The target is a JAB domain-containing protein from an unclassified Spiroplasma: MGAVLAGIAIPVIKNLWNSVSGSIKLPGGIESQKKYFKIIIPEDVFNLVNAYYQNLTQEHFYLLLLNNQNKLIHQNLLYKGTNDTMKIDVKDMLHLTLIHKSSKVICIHNHPSGNSEPSLSDLYIIEEIKKNFQIFNITLVDHIIIGKGNYFSINLNKKYYKLK

The starting design is a minibinder of 79 residues: MEEELRELLSKYDPSEVEDDVRELIDQAGSVEDLIDLFFIISDFADEYLEKYGDEEDEEMQAYISLMKYVASRARELLQ

A model of the two together, with the target as the first chain:
């Protein structure tokens, strides 16, 4: 825990953000739900994104921006990859959050293996995001890892099982 | 200003140059520039913490104070 607190940066592939961030929208009718959609519990996130992640062979990392009433106001794909190491540009995440004037964010990624338990590298980058955003008074509400038939809430440190 | 910031923090403890660093931060004209300065300071803070391991140390508190100052300036630019 102490070494992670030092904020030791995992090398980040800077340009990956720019190449994918504007090209993919979450499926499942987000636009039809924007008017009333609120995120209160981890299951709300899973229900929003599970269909999108169901058949992916790569990790996709999304940033969700919320208003103070927990309504989803913006979403962006930050990373696509095929390994266990997330390579995201925390600077780009912070910039995106600030320009949309959001103070609450949720991070999401999947494990194509189907097991939603976090890896050590997952925990490292999640802590880096949380600590840096906290200095800007931005709350990382949760980080949700999507498996197949299961998901993990980092904030609650708990794995959940869903039969579809 | 990024090079000046790195030079100050490489040569001096942050508590010694806090006012000089704040002046450099005040010169930033965009949120992007402020984010760049933030992570430069964060890198020095991480190196210091790794070497000395004490978050309550006077110098760690100075790094944190400077990072908080950058954040406040970024929010001011966006208002």
């Amino acid at each position: 825990m102490g070494a992670v607190l030092a904020g030791i940066a995992i090398p980040v592939i800077k340009n990956l953000w720019n190449s994918v961030s504007g090209s993919i929208k979450l499926p499942g009718g987000i636009e039809s739900q924007k008017k009333y959609f609120k995120i209160i519990i981890p299951e709300d996130v899973f229900n929003l994104v599970n269909a999108y992640y169901q058949n992916l062979t790569q990790e996709h990392f999304y940033l969700l921006l919320l208003n103070n009433q927990n309504k989803l106001i913006h979403q962006n794909l930050l990373y696509k990859g095929t390994n266990d190491t997330m390579k995201i540009d925390v600077k780009d995440m912070l910039h995106l959050t600030l320009i949309h004037k959001s103070s609450k964010v949720i991070c999401i990624h999947n494990h194509p293996s189907g097991n939603s338990e976090p890896s050590l590298s997952d925990l490292y980058i999640i802590e880096e995001i949380k600590k840096n955003f906290q200095i800007f008074n931005i709350t990382l509400v949760d980080h949700i890892i999507i498996g197949k038939g299961n998901y993990f809430s980092i904030n609650l440190n708990k794995k959940y099982y869903k039969l579809k | 200003m990024e090079e000046e910031l790195r030079e100050l923090l490489s040569k001096y403890d942050p508590s010694e140059v806090e006012d000089d660093v704040r002046e450099l931060i005040d010169q930033a004209g965009s949120v992007e520039d402020l984010i760049d300065l933030f992570f430069i300071i964060s890198d020095f803070a991480d190196e210091y913490l790794e070497k000395y391991g004490d978050e309550e140390d006077e110098e760690m508190q100075a790094y944190i104070s400077l990072m908080k100052y950058v954040a406040s300036r970024a929010r001011e630019l966006l208002q």

The site on the target is mostly helical. It offers the nonpolar side chains of Val90, Leu94, Leu98, Ile135 and Phe136, along with polar ones such as Lys91, His95, Asn132 and, in a loop, Lys101. All structures and effects on binding described here are computed by a model, not measured.

The starting binder meets this surface with its third and fourth helices. On helix 3, Ile35 and Phe39 lie against the target's Lys91 and Leu94, Asp36 forms a salt bridge with that lysine, Glu32 touches the target's His95, and Phe38 covers the target's Asn132, Ile135 and Phe136. On helix 4, Met67 and Ala71 meet the target's Ile135, Arg75 hydrogen bonds to the target's backbone at Phe136, and Leu78 reaches the target's Leu98 and Lys101. Each trial makes one substitution in the best binder so far, called the template.

Trial 1 makes I64M, and predicted binding is much stronger. Ile64, on helix 4, has no steady contact with the target, whereas Met64 rests against the target's Ile135. Methionine is longer and unbranched, which probably lets it reach nonpolar surface that isoleucine cannot. The binder's Val31 also gains a contact with the target's Leu98. Met64 becomes part of the template.

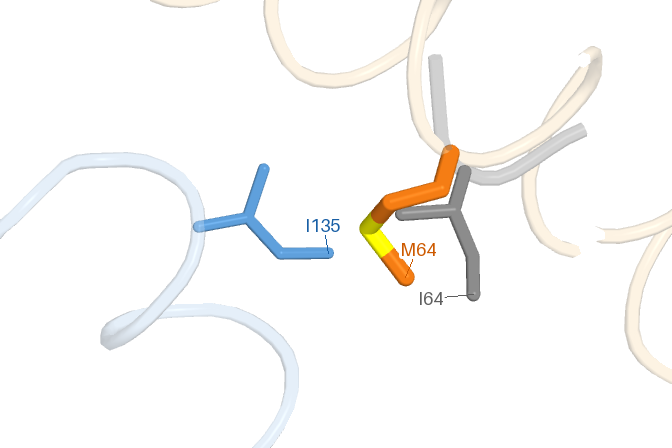
I64M is shown beside the target's Ile135, with the old side chain in gray, the new one in orange and the target in blue. Only one of the repeated predictions is pictured each time, with dashes for its possible hydrogen bonds; the text goes by what most predictions agree on, which may be fewer bonds.

Trial 2, A71N, ranks far lower than the template. The methyl group of Ala71, on helix 4, fits against the target's Ile135 and Phe136. With asparagine there, the model cannot place the binder confidently. A larger, polar amide is plausibly hard to accommodate against these hydrophobic residues.

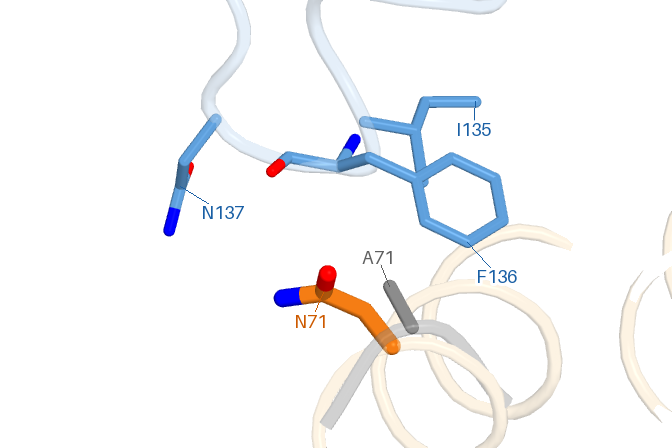
The A71N variant is laid onto the template's pose, with the target's Ile135, Phe136 and Asn137.

In trial 3, F39T is predicted to diminish binding sharply. The ring of Phe39 spans the target's Val90, Lys91, Leu94 and Asn132, while the threonine variant has no reliable bound arrangement. Threonine is probably too short to bridge those residues, and it brings a hydroxyl to a largely nonpolar contact.

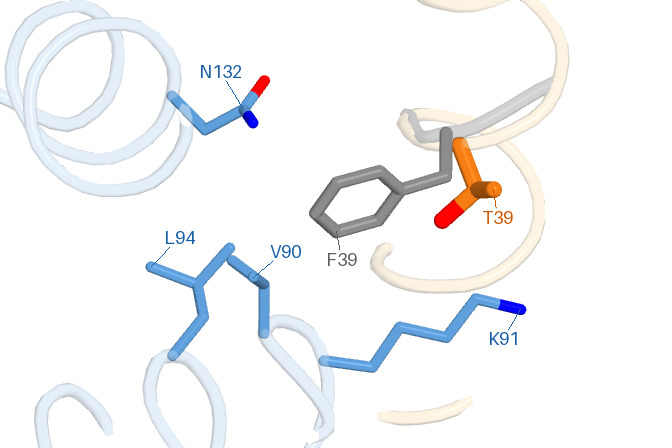
The F39T variant is laid onto the template's pose, with the target's Val90, Lys91, Leu94 and Asn132.

With F38M in trial 4, the design is much less likely to bind, by the model. Phe38 lies across the target's Asn132, Ile135 and Phe136, and its replacement leaves the binder's position uncertain. Methionine is also hydrophobic, so the loss suggests that the broad, rigid shape of the ring matters.

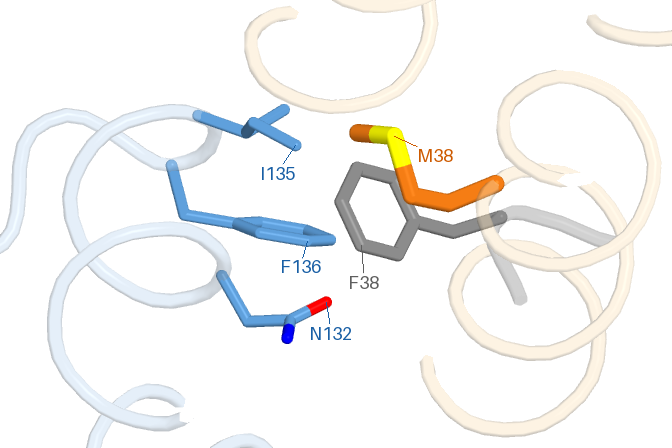
F38M is shown with the target's Asn132, Ile135 and Phe136.

Trial 5 introduces A71R, which ranks far worse. Where alanine tucks against the target's Ile135 and Phe136, arginine must fit a long chain and a positive charge, and no dependable complex emerges. Crowding and the cost of burying a charge could both contribute.

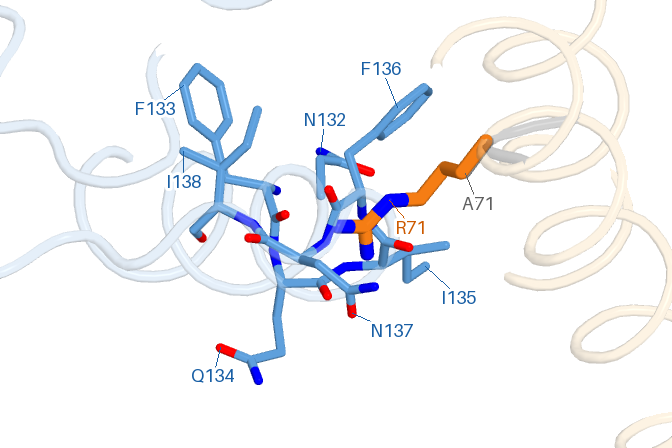
The A71R variant is overlaid on the template's pose, with the target's residues from Asn132 through Ile138.

Predicted binding is much weaker with A71I in trial 6. Isoleucine matches the nonpolar character of the target's Ile135 and Phe136, yet alanine's contact with them again gives way to an uncertain placement. Polar, charged and hydrophobic replacements all fare badly, so size is the likeliest common cause. The template keeps Ala71.

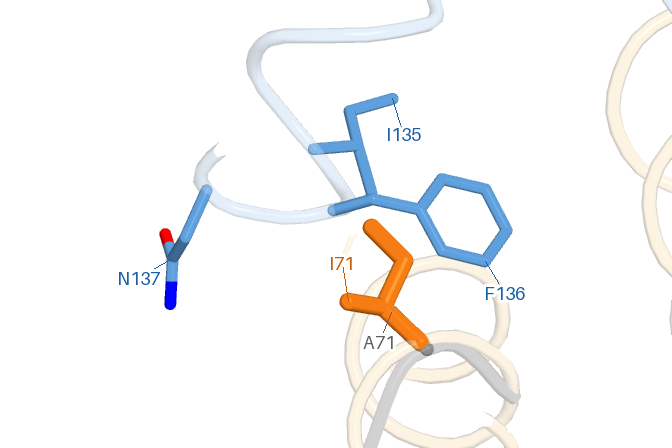
The A71I variant is overlaid on the template's pose, beside the target's Ile135, Phe136 and Asn137.

In trial 7, M67I ranks far lower. Met67, about a turn along helix 4 from Met64, also leans on the target's Ile135, and the isoleucine variant cannot be positioned with confidence. As at position 64, the longer, more flexible methionine seems better able to reach this part of the target.

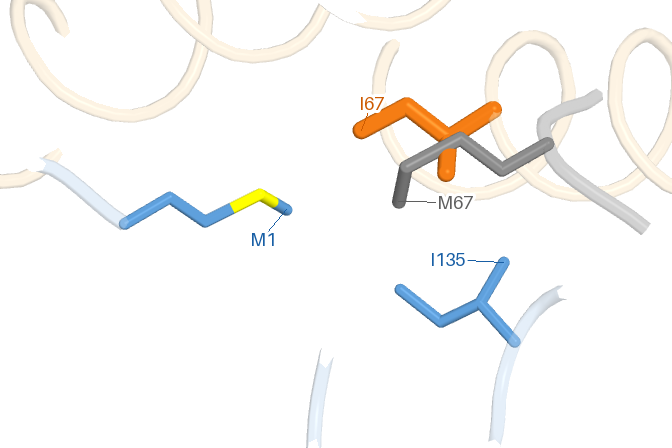
M67I is shown with the target's Met1 and Ile135.

Trial 8, E32L, leaves predicted binding about the same. In the template, Glu32 on helix 3 only grazes the target's His95. Leucine sits more fully against it, but the binder's Val31 and Ile35 lose their contacts with the target's Leu98. The gain and the losses may cancel, and the substitution is not carried forward.

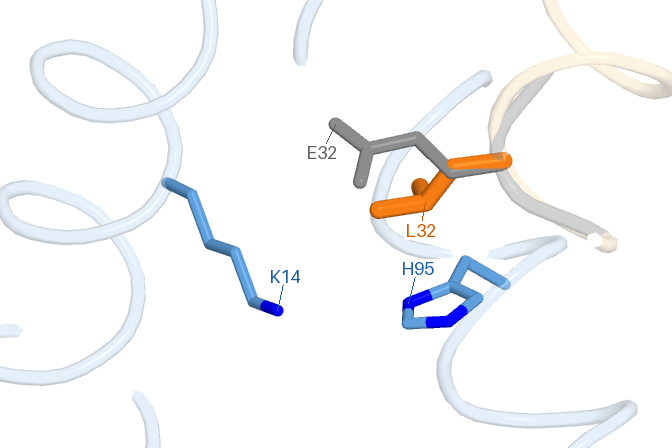
E32L is shown with the old binder laid onto the new pose, near the target's Lys14 and His95.

F39G, in trial 9, makes the design far less likely to bind, by the model. Glycine removes the whole side chain that covers the target's Val90, Lys91, Leu94 and Asn132, and no convincing binding mode remains. It probably leaves a gap at the interface, and its flexibility may also loosen helix 3.

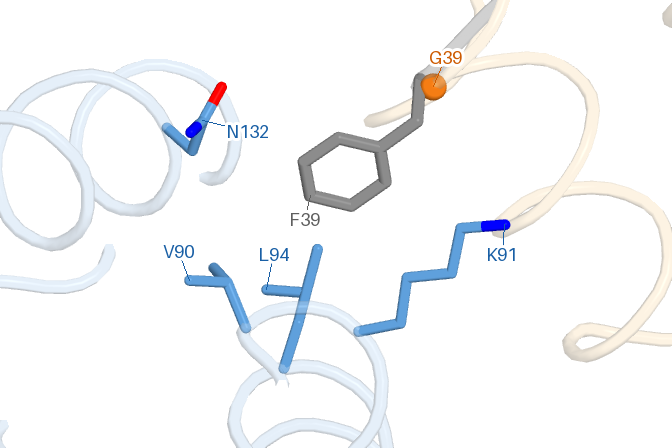
The F39G variant is placed on the template's pose, with the target's Val90, Lys91, Leu94 and Asn132.

Trial 10 makes F39L, and the design ranks much worse. Leucine keeps the contact with the target's Lys91 but gives up those with Val90, Leu94 and Asn132. The binder's Phe38 picks up the target's Leu94, which is evidently not enough. A smaller hydrophobic side chain appears unable to cover what the ring does.

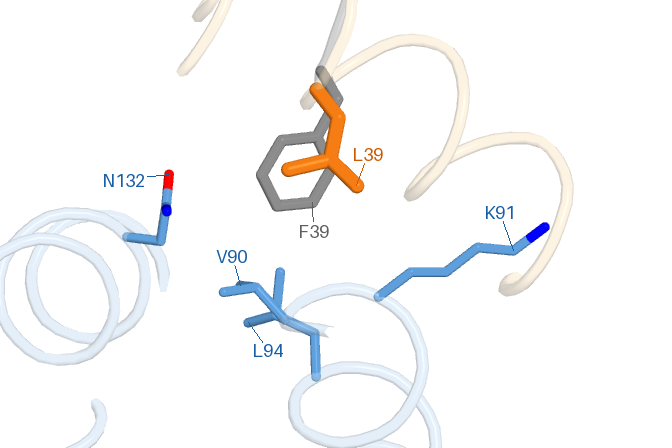
F39L is shown among the target's Val90, Lys91, Leu94 and Asn132.

In trial 11, S42T is predicted to diminish binding. Serine and threonine at this helix 3 position both make only glancing contact with the target's Asn132, so the contacts do not explain the drop. One possibility is that threonine, which branches close to the backbone, suits the helix less well here.

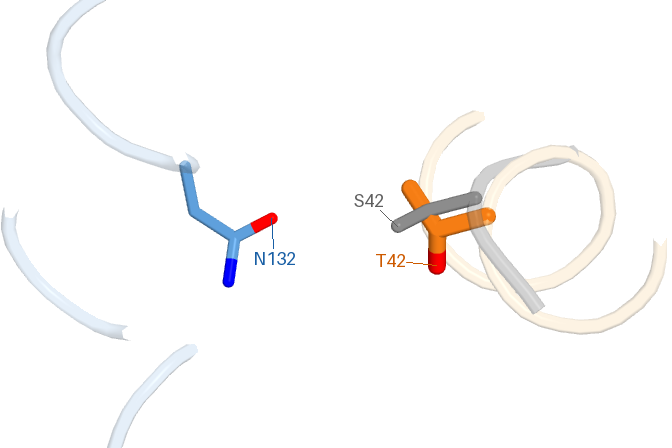
S42T is shown next to the target's Asn132.

In trial 12, F39I gives much weaker predicted binding. The ring's contacts with the target's Val90, Lys91, Leu94 and Asn132 give way to a complex the model is unsure of. Together with the leucine result, this suggests that hydrophobicity alone is insufficient at position 39.

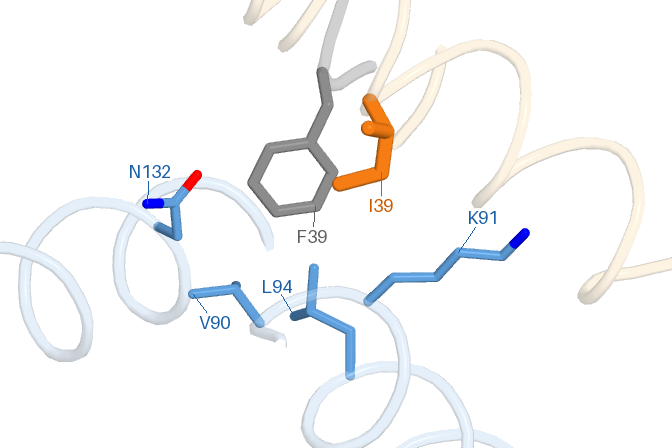
F39I appears with the target's Val90, Lys91, Leu94 and Asn132.

Trial 13, A74F, ranks far lower. Ala74, on helix 4, only brushes the target's Leu98 and Phe136, and with phenylalanine the binder has no well-defined placement. A light contact need not mean there is a cavity to fill, and the ring may hold the two surfaces apart. The template still carries only I64M.

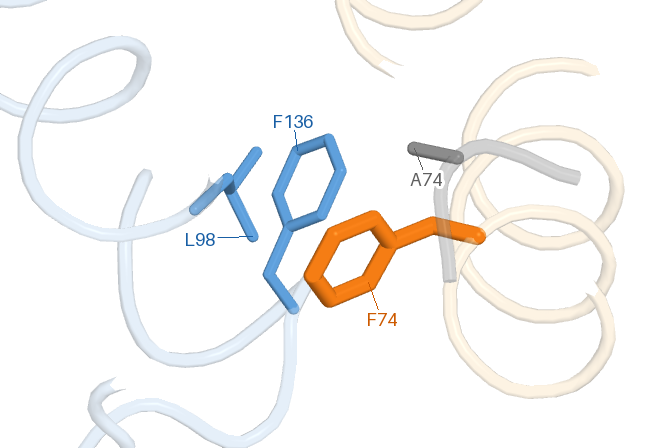
A74F is shown with the target's Leu98 and Phe136.

In trial 14, S42R is predicted to boost binding. Serine hardly reaches the target's Asn132, whereas arginine extends to form a salt bridge with the target's Glu128. Length and a complementary charge, both lacking in threonine, probably account for the gain. Elsewhere, the binder's Glu32 settles against the target's His95, and the binder's Phe39 loses touch with the target's Val90. Arg42 joins Met64 in the template.

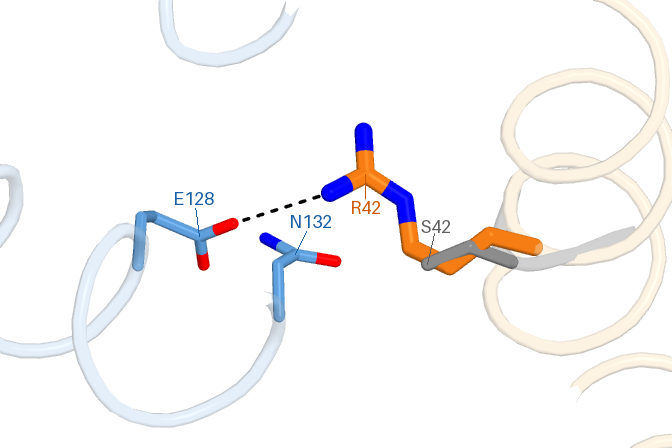
S42R is shown with the target's Glu128 and Asn132.

Trial 15 makes F39Y, which ranks far worse than the new template. Both rings lie against the target's Lys91 and Asn132 in this comparison, so the contacts offer no explanation. Tyrosine differs only by a hydroxyl, which may lack room or be buried without a hydrogen-bonding partner. Phe39 stays.

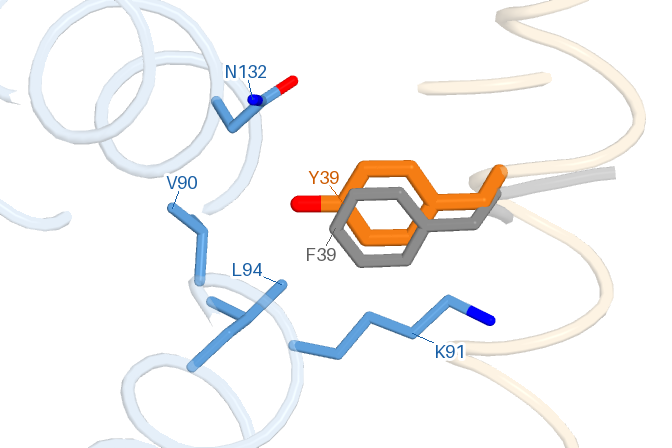
F39Y is drawn with the target's Val90, Lys91, Leu94 and Asn132.

With I35V in trial 16, the ranking is essentially unchanged. Valine, one carbon smaller, keeps this helix 3 position against the target's Lys91, Leu94 and His95 but no longer reaches Leu98. The binder's Phe38 and Phe39 gain contacts with the target's Leu94 and Val90, respectively, which may compensate. The template retains Ile35.

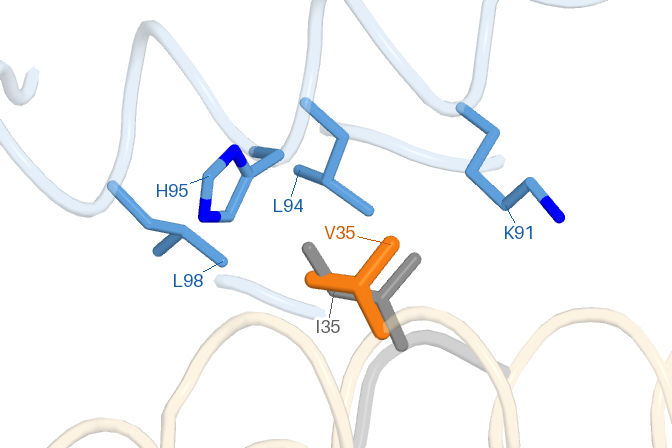
I35V is shown with the target's Lys91, Leu94, His95 and Leu98.

Trial 17, R75H, ranks higher. Arginine and histidine at this helix 4 position both hydrogen bond to the backbone of the target's Phe136, and the binder's Glu32 loses its contact with the target's His95, so the contacts do not account for the gain. The shorter histidine may give up less freedom of movement in making the bond. His75 is carried forward.

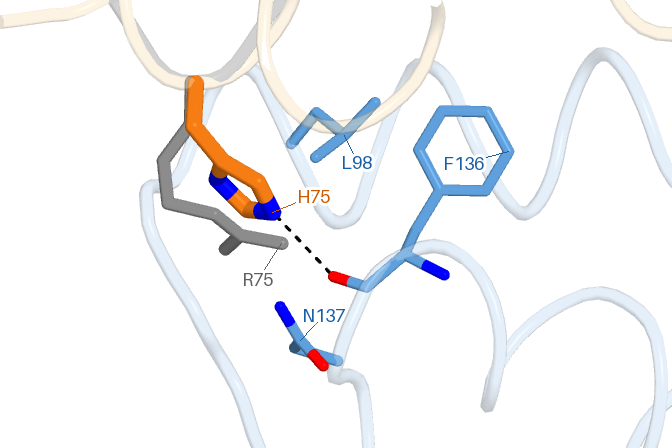
R75H is shown with the target's Leu98, Phe136 and Asn137.

In trial 18, F38T makes predicted binding much weaker. Threonine still touches the target's Ile135 and Phe136 but loses Asn132, and the binder's Met64 comes away from the target's Ile135. New contacts appear, from the binder's Glu32 to the target's His95 and from the binder's Ile35 and Ala74 to the target's Phe136, but they do not make up the loss. As with F38M, the missing ring is the likely cause.

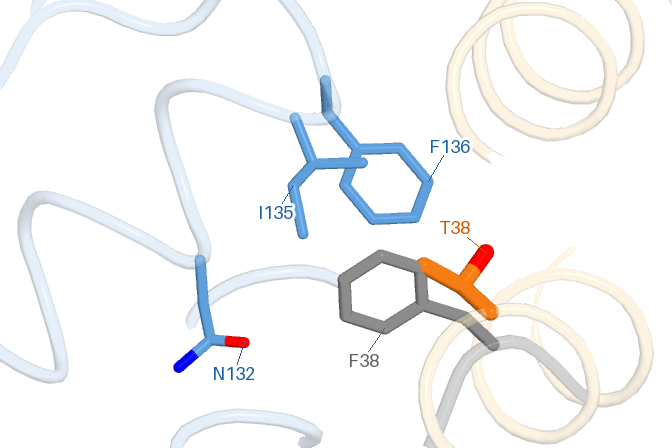
F38T is drawn with the target's Asn132, Ile135 and Phe136.

The best design overall carries I64M, S42R and R75H, ranks far higher than the start, and has a confidently predicted interface. Its sequence is: MEEELRELLSKYDPSEVEDDVRELIDQAGSVEDLIDLFFIIRDFADEYLEKYGDEEDEEMQAYMSLMKYVASRAHELLQ

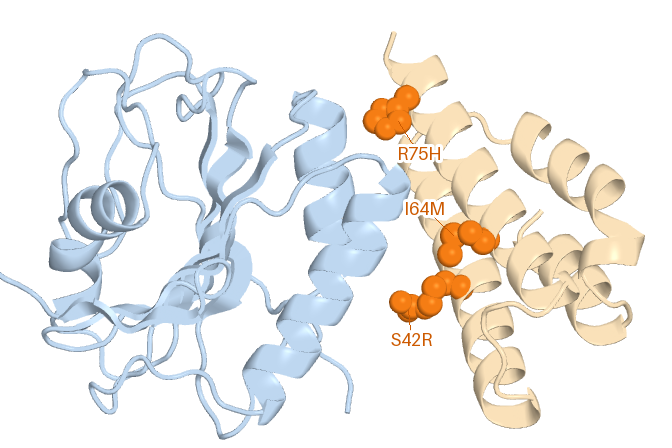
The whole final complex is shown with the target in pale blue, the binder in pale orange and the side chains that differ from the start as orange spheres.

Against this target, the predictions favor a closely fitted hydrophobic face with a few polar links. On binder helix 3, they favor phenylalanine at position 38, against the target's Asn132, Ile135 and Phe136, and at position 39, against the target's Val90, Lys91, Leu94 and Asn132. On helix 4, they favor flexible methionines at 64 and 67 beside the target's Ile135, and small alanines at 71 and 74. Binder position 35 accepts isoleucine or valine, and position 32 glutamate or leucine.

Among the polar positions, the model prefers histidine at 75, bonded to the target's backbone, and a long, positively charged arginine at 42. That arginine pairs with the target's Glu128 when introduced but hydrogen bonds to the target's Asn132 in the final complex, so its exact partner is uncertain. The final interface also has the binder's Asp36 paired with the target's Lys91, the binder's Val31 and Leu78 against the target's Leu98, and a hydrogen bond from the Leu78 backbone to the target's Lys101, though no trial varies these positions.

The predictions argue against adding bulk at binder positions 71 or 74, putting isoleucine at 64 or 67 or threonine at 42, and replacing either central phenylalanine, even with something as similar as tyrosine at 39.